# Reading a nanobody interface, side chain by side chain

Target, a fumarylacetoacetase-like C-terminal domain-containing protein from Muribaculaceae: MKAVVSMRRPDAHFDSATPVTVVPDSAILRTGRPWFIPPFAPEWRLETVLALRISRLGHCIGAKFAGRYFDAITIGVMPRPVPHDTANGLLDAFDGAFITGDWMPLPADKNIEVSTPTANVSLGPQLDLAPAIIERFSEFATMKMGDIIGLCTFAPMDNPPLDTHWEGGINGTTLLSFNIK

Starting nanobody: QVQLQESGGGLVQAGGSLRLSCTVSGRISKNSAMGWFRQAAGKGREFVAAMFWGSTLRYHTDSVKGRFTISKDSAKNTMYLQMNSLKPEDTAVYYCAHGAKPENLFKEEEYDNWGQGTQVTVSS

Modelled complex:
């Protein structure tokens, strides 16, 4: 299980210049576990991610077929050291580089209201980008069942305070909860 | 323009309860936030509780979690802070606050409008 994240803000287009972060399986924490602020950077930024779960194996998935390849939605948090040296792949691969929420079915009406300590926003239109994003990522890597596709990053929290409970969800359902230690 | 008025403060013995109210003049949009902050004598103003107005999620600072509950009554345009199991260290002036487009509910600088404050004093 890997995470492949389009590091774009919701109001930005998705194209070949869009930054992409790949997070290995060992770096992914599940909701409910504490996130310990790593000592290797003095400053941190928590990025929130809107994410889809891959439900079918695929490579070179055409955009018009992409709807067959995901079955669930959640939010995630990506702790980012400040500064983030893009030449150092360890900064995307450390333990807790991606914290994943519980998965829920996609709402039939595509109403995606996300609430976190830093956001109360409607992100339903981001689902319209999933075909292009999955097509692009699957041209480079095989998508496996359980893989996480990040559609966008939003609502950053700078220098998250110690001993604070972070909690967020979609449509009134809490999906991601963790303590910052 | 939003104007805020706190009420419900007073003197209470340790272990007691108080309910603070914040009556809001003007419209509160679902994407804005309402919060409670407090300032003890000689200290800075600190976060107590907050919510985005259109959300069901409620956030409380760790020291009050389980004892204080933020809530709202949208029909009355009023926010509440139910304060139970009060301790002397809860003694402070409590402020309600409104932020039109906050990017962090925990930070006082994200809030644009403030009430005048209501004193809460907890005797031992």
């Amino acid at each position: 299980m890997k995470a492949v994240v389009s590091m774009r803000r919701p109001d930005a287009h998705f194209d070949s210049a869009t930054p992409v972060t790949v997070v290995p399986d060992s770096a992914i924490l599940r909701t409910g576990r504490p996130w310990f602020i790593p000592p290797f950077a003095p400053e941190w930024r928590l990025e929130t991610v809107l994410a889809l779960r891959i439900s079918r194996l695929g490579h070179c998935i055409g955009a018009k077929f992409a709807g067959r390849y995901f079955d669930a939605i959640t939010i995630g948090v990506m702790p980012r050291p400040v500064p983030h040296d893009t030449a150092n792949g360890l900064l995307d691969a450390f333990d807790g580089a991606f914290i994943t929420g519980d998965w829920m079915p996609l709402p039939a009406d595509k109403n995606i209201e996300v609430s976190t300590p830093t956001a109360n926003v409607s992100l339903g239109p981001q689902l319209d980008l999933a075909p292009a994003i999955i097509e692009r990522f699957s041209e480079f890597a095989t998508m496996k069942m359980g893989d996480i596709i990040g559609l966008c990053t939003f609502a950053p929290m700078d220098n998250p305070p110690l001993d604070t409970h972070w909690e967020g969800g979609i449509n009134g359902t809490t999906l991601l909860s963790f303590n910052i230690k | 323009q939003v104007q805020l008025q706190e009420s419900g403060g007073g003197l209470v013995q340790a272990g007691g309860s108080l309910r603070l109210s914040c009556t809001v003049s003007g419209r509160i949009s679902k994407n804005s936030a309402m919060g409670w902050f407090r300032q003890a004598a000689g200290k800075g103003r600190e976060f107590v509780a907050a919510m985005f107005w259109g959300s069901t999620l409620r956030y409380h600072t760790d020291s009050v979690k389980g004892r204080f509950t933020i809530s709202k009554d949208s029909a009355k345009n009023t926010m509440y802070l139910q304060m139970n199991s009060l301790k002397p260290e809860d003694t402070a002036v409590y402020y309600c606050a409104h932020g039109a487009k906050p990017e962090n509910l925990f930070k006082e600088e994200e809030y644009d409008n403030w009430g005048q404050g209501t004193q809460v004093t907890v005797s031992s």

The site spans two mostly strand-forming stretches of the target, S115–N120 and D163–T174, with loop residues such as P117 and M157. The nanobody, numbered sequentially along its chain, meets it mainly through CDR2 and CDR3. Every structure and outcome here is computed, with nothing measured. Each candidate is made from, and compared with, the best design so far, called the template. Replacements are always in the binder.

## 1. Y59→Q

In CDR2, Y59 lies against target T116, P117 and E167 and hydrogen-bonds to E167's backbone. With glutamine, predicted affinity is higher, and this becomes the template.

Q59 loses T116 but keeps the rest, while the binder's framework D62 gains contact with target N179. A flexible amide may make the backbone bond more comfortably than a rigid ring.

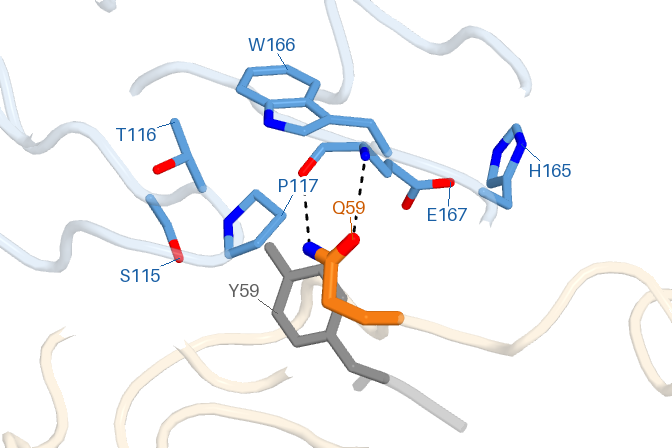
Y59→Q near target T116, P117 and E167, with the old side chain gray, the new one orange and target residues blue. Dashes in these pictures mark polar contacts in a single prediction; the text goes by what most predictions agree on, which may be fewer bonds.

## 2. Q59→L and E103→P

Q59 bonds to target E167, while E103 in CDR3 only grazes target P117 and T118. Predicted affinity is much lower.

No reliable pose emerges. Leucine's side chain cannot hydrogen-bond, and proline constrains a loop, so either could be responsible.

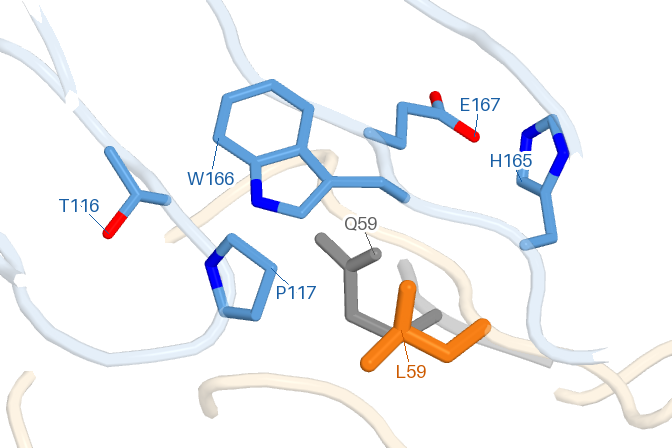
Q59→L near target P117 and E167.

## 3. F52→Y and G54→S

Both lie in CDR2, where F52 rests on target T118, A119 and N120, and G54 makes no lasting contact. The pair gives higher predicted affinity and is carried forward.

Y52 keeps A119 and N120 but leaves T118, and S54 adds a hydrogen bond to N120. A small hydroxyl suits that amide, though neither replacement can be credited separately.

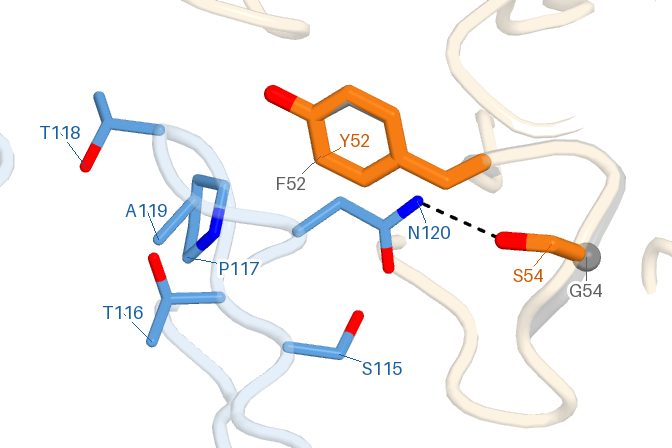
F52→Y and G54→S beside target T118, A119 and N120.

## 4. E103→N

E103 brushes target P117 and T118. Predicted affinity is essentially unchanged, so the template stays.

N103 is equally peripheral, suggesting the charge matters little. Binder D62 trades a hydrogen bond to target N179 for bonds to the backbone of T164 and H165.

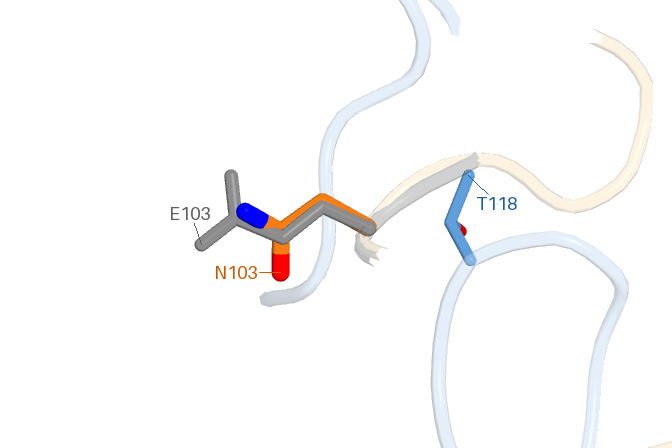
E103→N near target T118.

## 5. E103→L and F106→G

E103 sits at the margin, while F106 in CDR3 nestles against target P117, M157, P161, T164 and W166. Predicted affinity ends up far lower.

The binder has no dependable placement. Removing a ring from this largely nonpolar patch is the likelier cause, although E103→L may contribute.

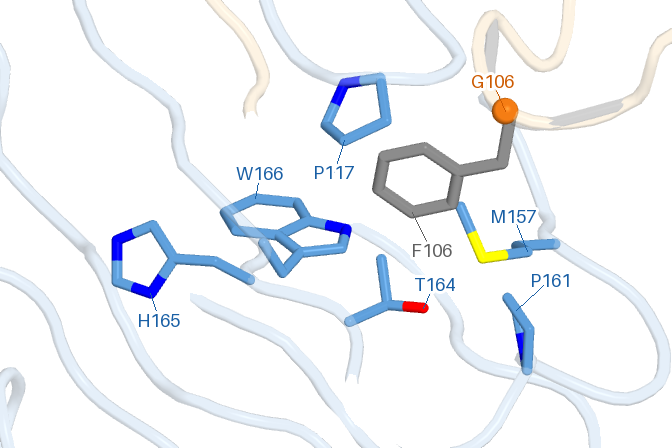
F106→G overlaid on the template's pose, near target P117, M157, P161 and W166.

## 6. Q59→R

Q59 touches target P117 and bonds to E167's backbone. Arginine yields much lower predicted affinity.

The docking becomes uncertain, despite the nearby acid. Tyrosine and glutamine both make the backbone bond, so the position may want a neutral, well-placed donor more than an opposite charge.

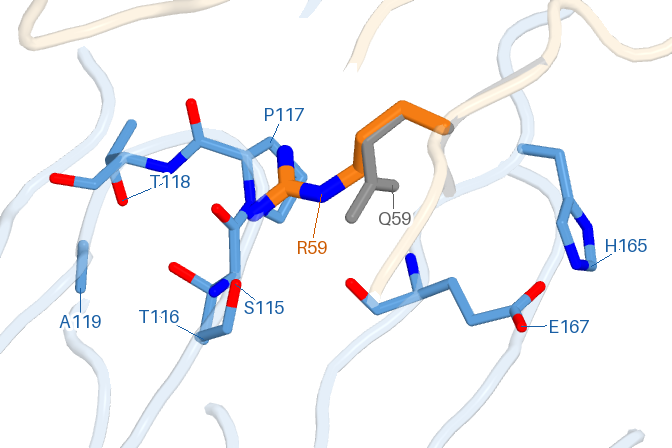
Q59→R overlaid on the template's pose, near target P117 and E167.

## 7. L57→I

L57 in CDR2 covers target S115, G168, G169, G172 and T174. Predicted affinity is higher, and isoleucine joins the template.

I57 exchanges G169 for E167, and its binder neighbor T56 gains a hydrogen bond to the backbone of target G172. Glycines leave the target's main chain exposed, and a side chain that branches earlier may fit this surface better.

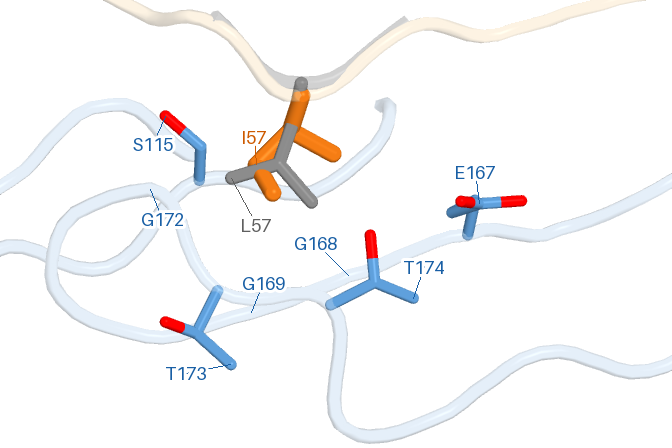
L57→I against target S115, E167, G168, G172 and T174.

## 8. Y52→N and L105→R

Y52 rests on target A119 and N120. L105, in CDR3, leans on target P117 and shares a main-chain hydrogen bond with it. The result is far lower predicted affinity.

No convincing complex forms in the model. Both replacements put polar groups where packing surfaces were, and their effects cannot be separated.

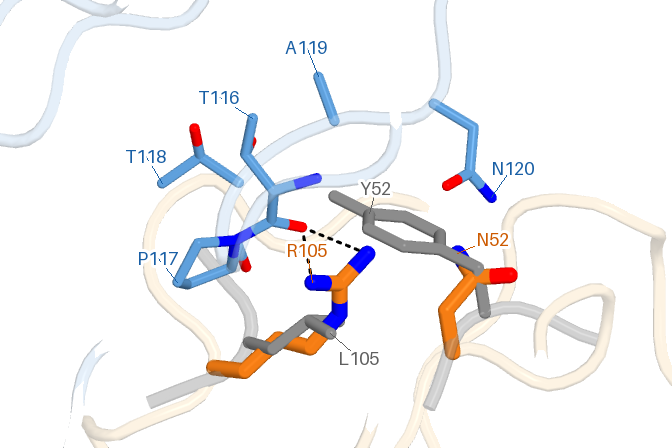
Y52→N and L105→R near target P117, A119 and N120.

## 9. Y52→K

The ring lying on target A119 and N120 is now replaced alone. Predicted affinity is sharply lower.

The pose is unresolved. A flexible, charged chain probably cannot substitute for a flat aromatic face.

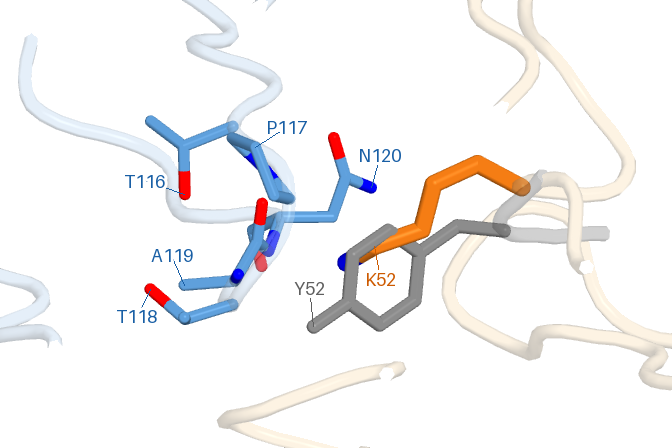
Y52→K near target A119 and N120.

## 10. L105→A

L105 meets target P117 through both packing and a main-chain bond. With alanine, predicted affinity is much lower.

Yet A105 keeps both interactions. Binder Y52 gains a bond to P117's backbone, and I57 shifts from target T174 to G169. These contacts do not explain the loss; perhaps leucine's bulk buries more surface or supports CDR3.

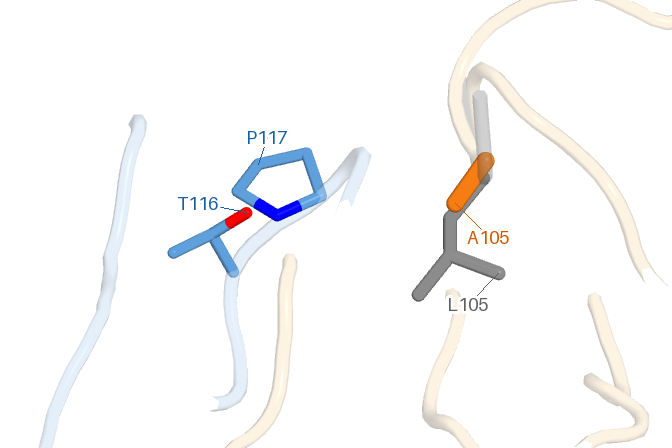
L105→A beside target T116 and P117.

## 11. Y52→M

Methionine takes over from the tyrosine on target A119 and N120. This candidate has far lower predicted affinity.

It finds no trustworthy pose. Hydrophobicity alone seems insufficient, which points to the ring's shape and rigidity.

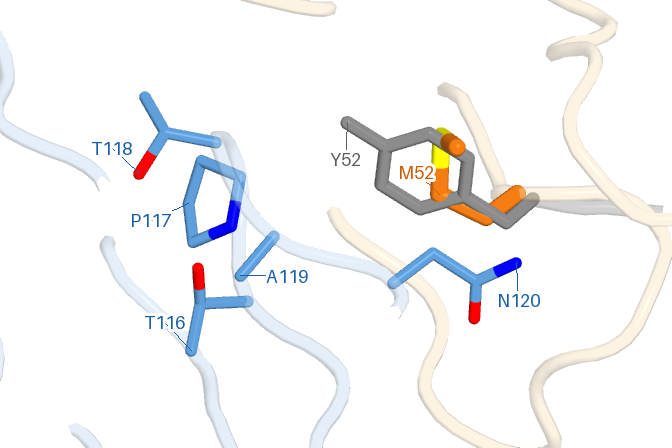
Y52→M overlaid on the template's pose, near target A119 and N120.

## 12. K30→R and Y52→E

K30 in CDR1 bonds through its backbone to target N120, which Y52 touches along with A119. Predicted affinity is much lower.

The binding mode is uncertain. Arginine could in principle keep a backbone bond, so ring loss is the stronger suspect, though it is not isolated here.

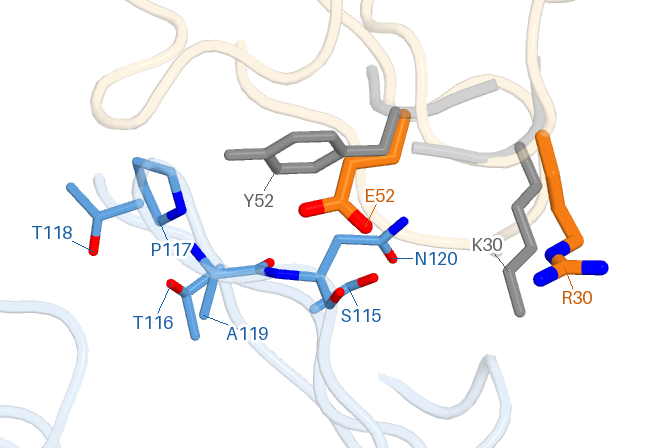
K30→R and Y52→E overlaid on the template's pose, near target A119 and N120.

## 13. S54→K and N104→H

S54 hydrogen-bonds to target N120, and N104 in CDR3 sits against target T118. Together the replacements leave predicted affinity far lower.

No firm pose is found. Both side chains grow, and either might crowd this stretch of the target.

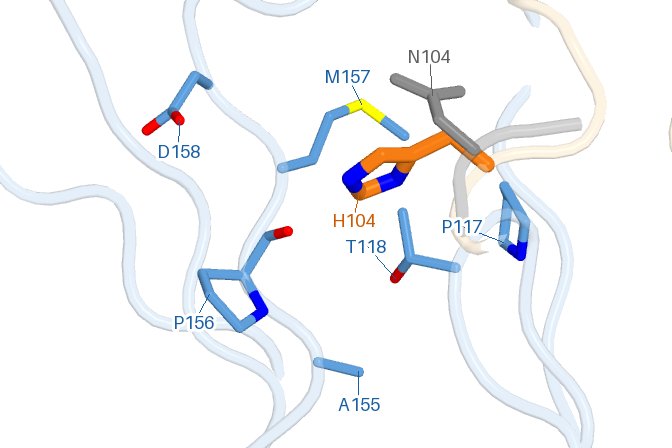
N104→H overlaid on the template's pose, near target P117, T118 and M157.

## 14. S55→Y

S55 in CDR2 hydrogen-bonds to target S115. Predicted affinity with tyrosine is much lower.

The model cannot place the binder reliably. Tyrosine keeps a hydroxyl but probably holds it too far out for this close pairing.

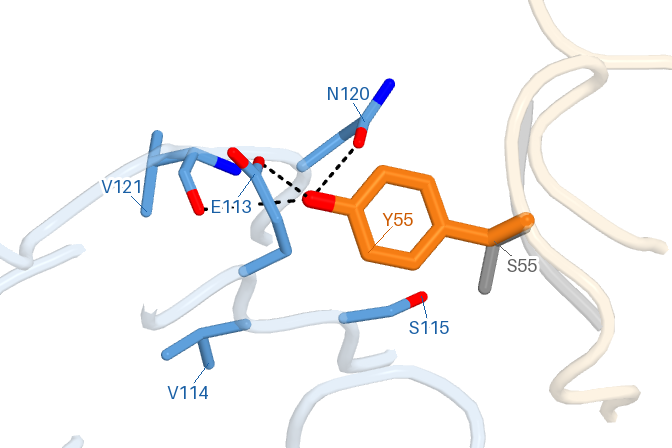
S55→Y near target S115 and N120.

## 15. L105→D

Aspartate replaces the leucine resting on target P117. Far lower predicted affinity follows.

No credible pose remains. Burying a charge against proline is likely costly, and alanine's result suggests that losing nonpolar bulk also matters.

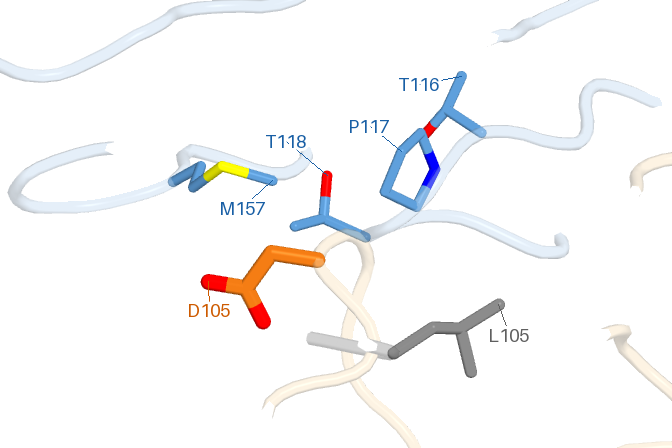
L105→D overlaid on the template's pose, near target P117 and M157.

## 16. N31→D

N31 in CDR1 only skims target N120. Predicted affinity stays about level, and the replacement is not kept.

D31 remains marginal, which may explain the tolerance. Binder D62 again picks up bonds to the backbone of target T164 and H165, without evident benefit.

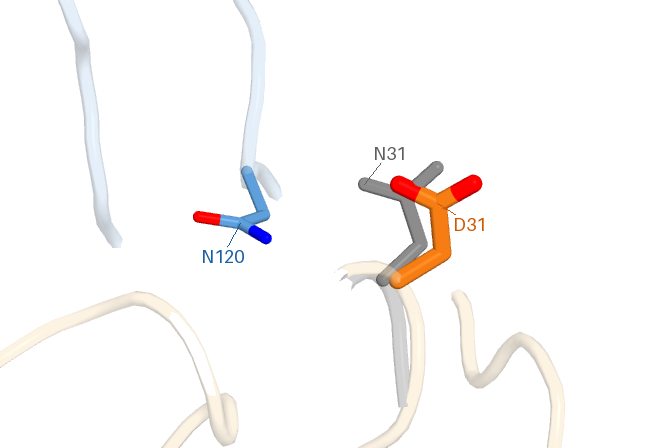
N31→D near target N120.

## 17. E103→W

E103 makes only glancing contact with target P117 and T118. With tryptophan, predicted affinity is lower, and the template stands.

W103 touches them just as lightly, so the contacts offer no explanation. Since asparagine is tolerated, an exposed, bulky hydrophobe may be the problem.

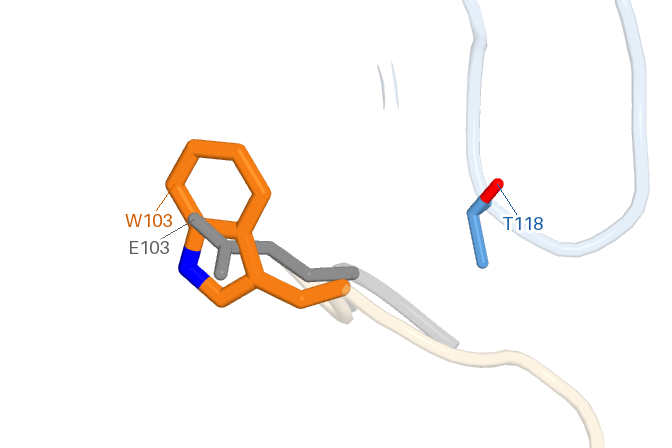
E103→W near target T118.

## What this target wants

The best design is candidate 7, which carries F52→Y, G54→S, L57→I and Y59→Q. Its modelled interface is confident, and its predicted affinity is far higher than the start's.

Final nanobody: QVQLQESGGGLVQAGGSLRLSCTVSGRISKNSAMGWFRQAAGKGREFVAAMYWSSTIRQHTDSVKGRFTISKDSAKNTMYLQMNSLKPEDTAVYYCAHGAKPENLFKEEEYDNWGQGTQVTVSS

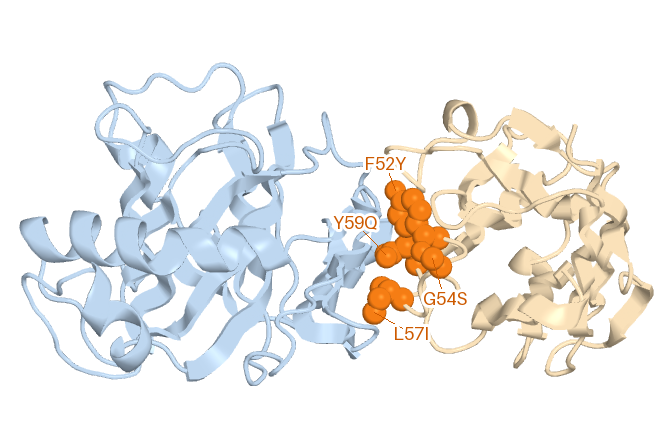
The final complex, with the target pale blue, the binder pale orange and side chains that differ from the start as orange spheres.

In CDR2, the predictions favor an aromatic ring at 52 over target A119 and N120, and small hydroxyl side chains at 54 and 55 for target N120 and S115. They prefer isoleucine at 57 on the glycine-rich surface, and glutamine at 59 bonding to target E167's backbone.

In CDR3, they favor leucine at 105 against target P117 and, on less direct evidence, phenylalanine at 106 in the patch around target P117, M157 and P161. Binder D62 and K65 form modelled salt bridges with target K181 and E167, though neither is varied and D62 also lies near the like-charged target D163.

The predictions argue against losing the ring at 52, shrinking or charging 105, bulk at 55 and arginine at 59. Peripheral positions 31 and 103 accept modest polar replacements without gain, but tryptophan at 103 is best avoided.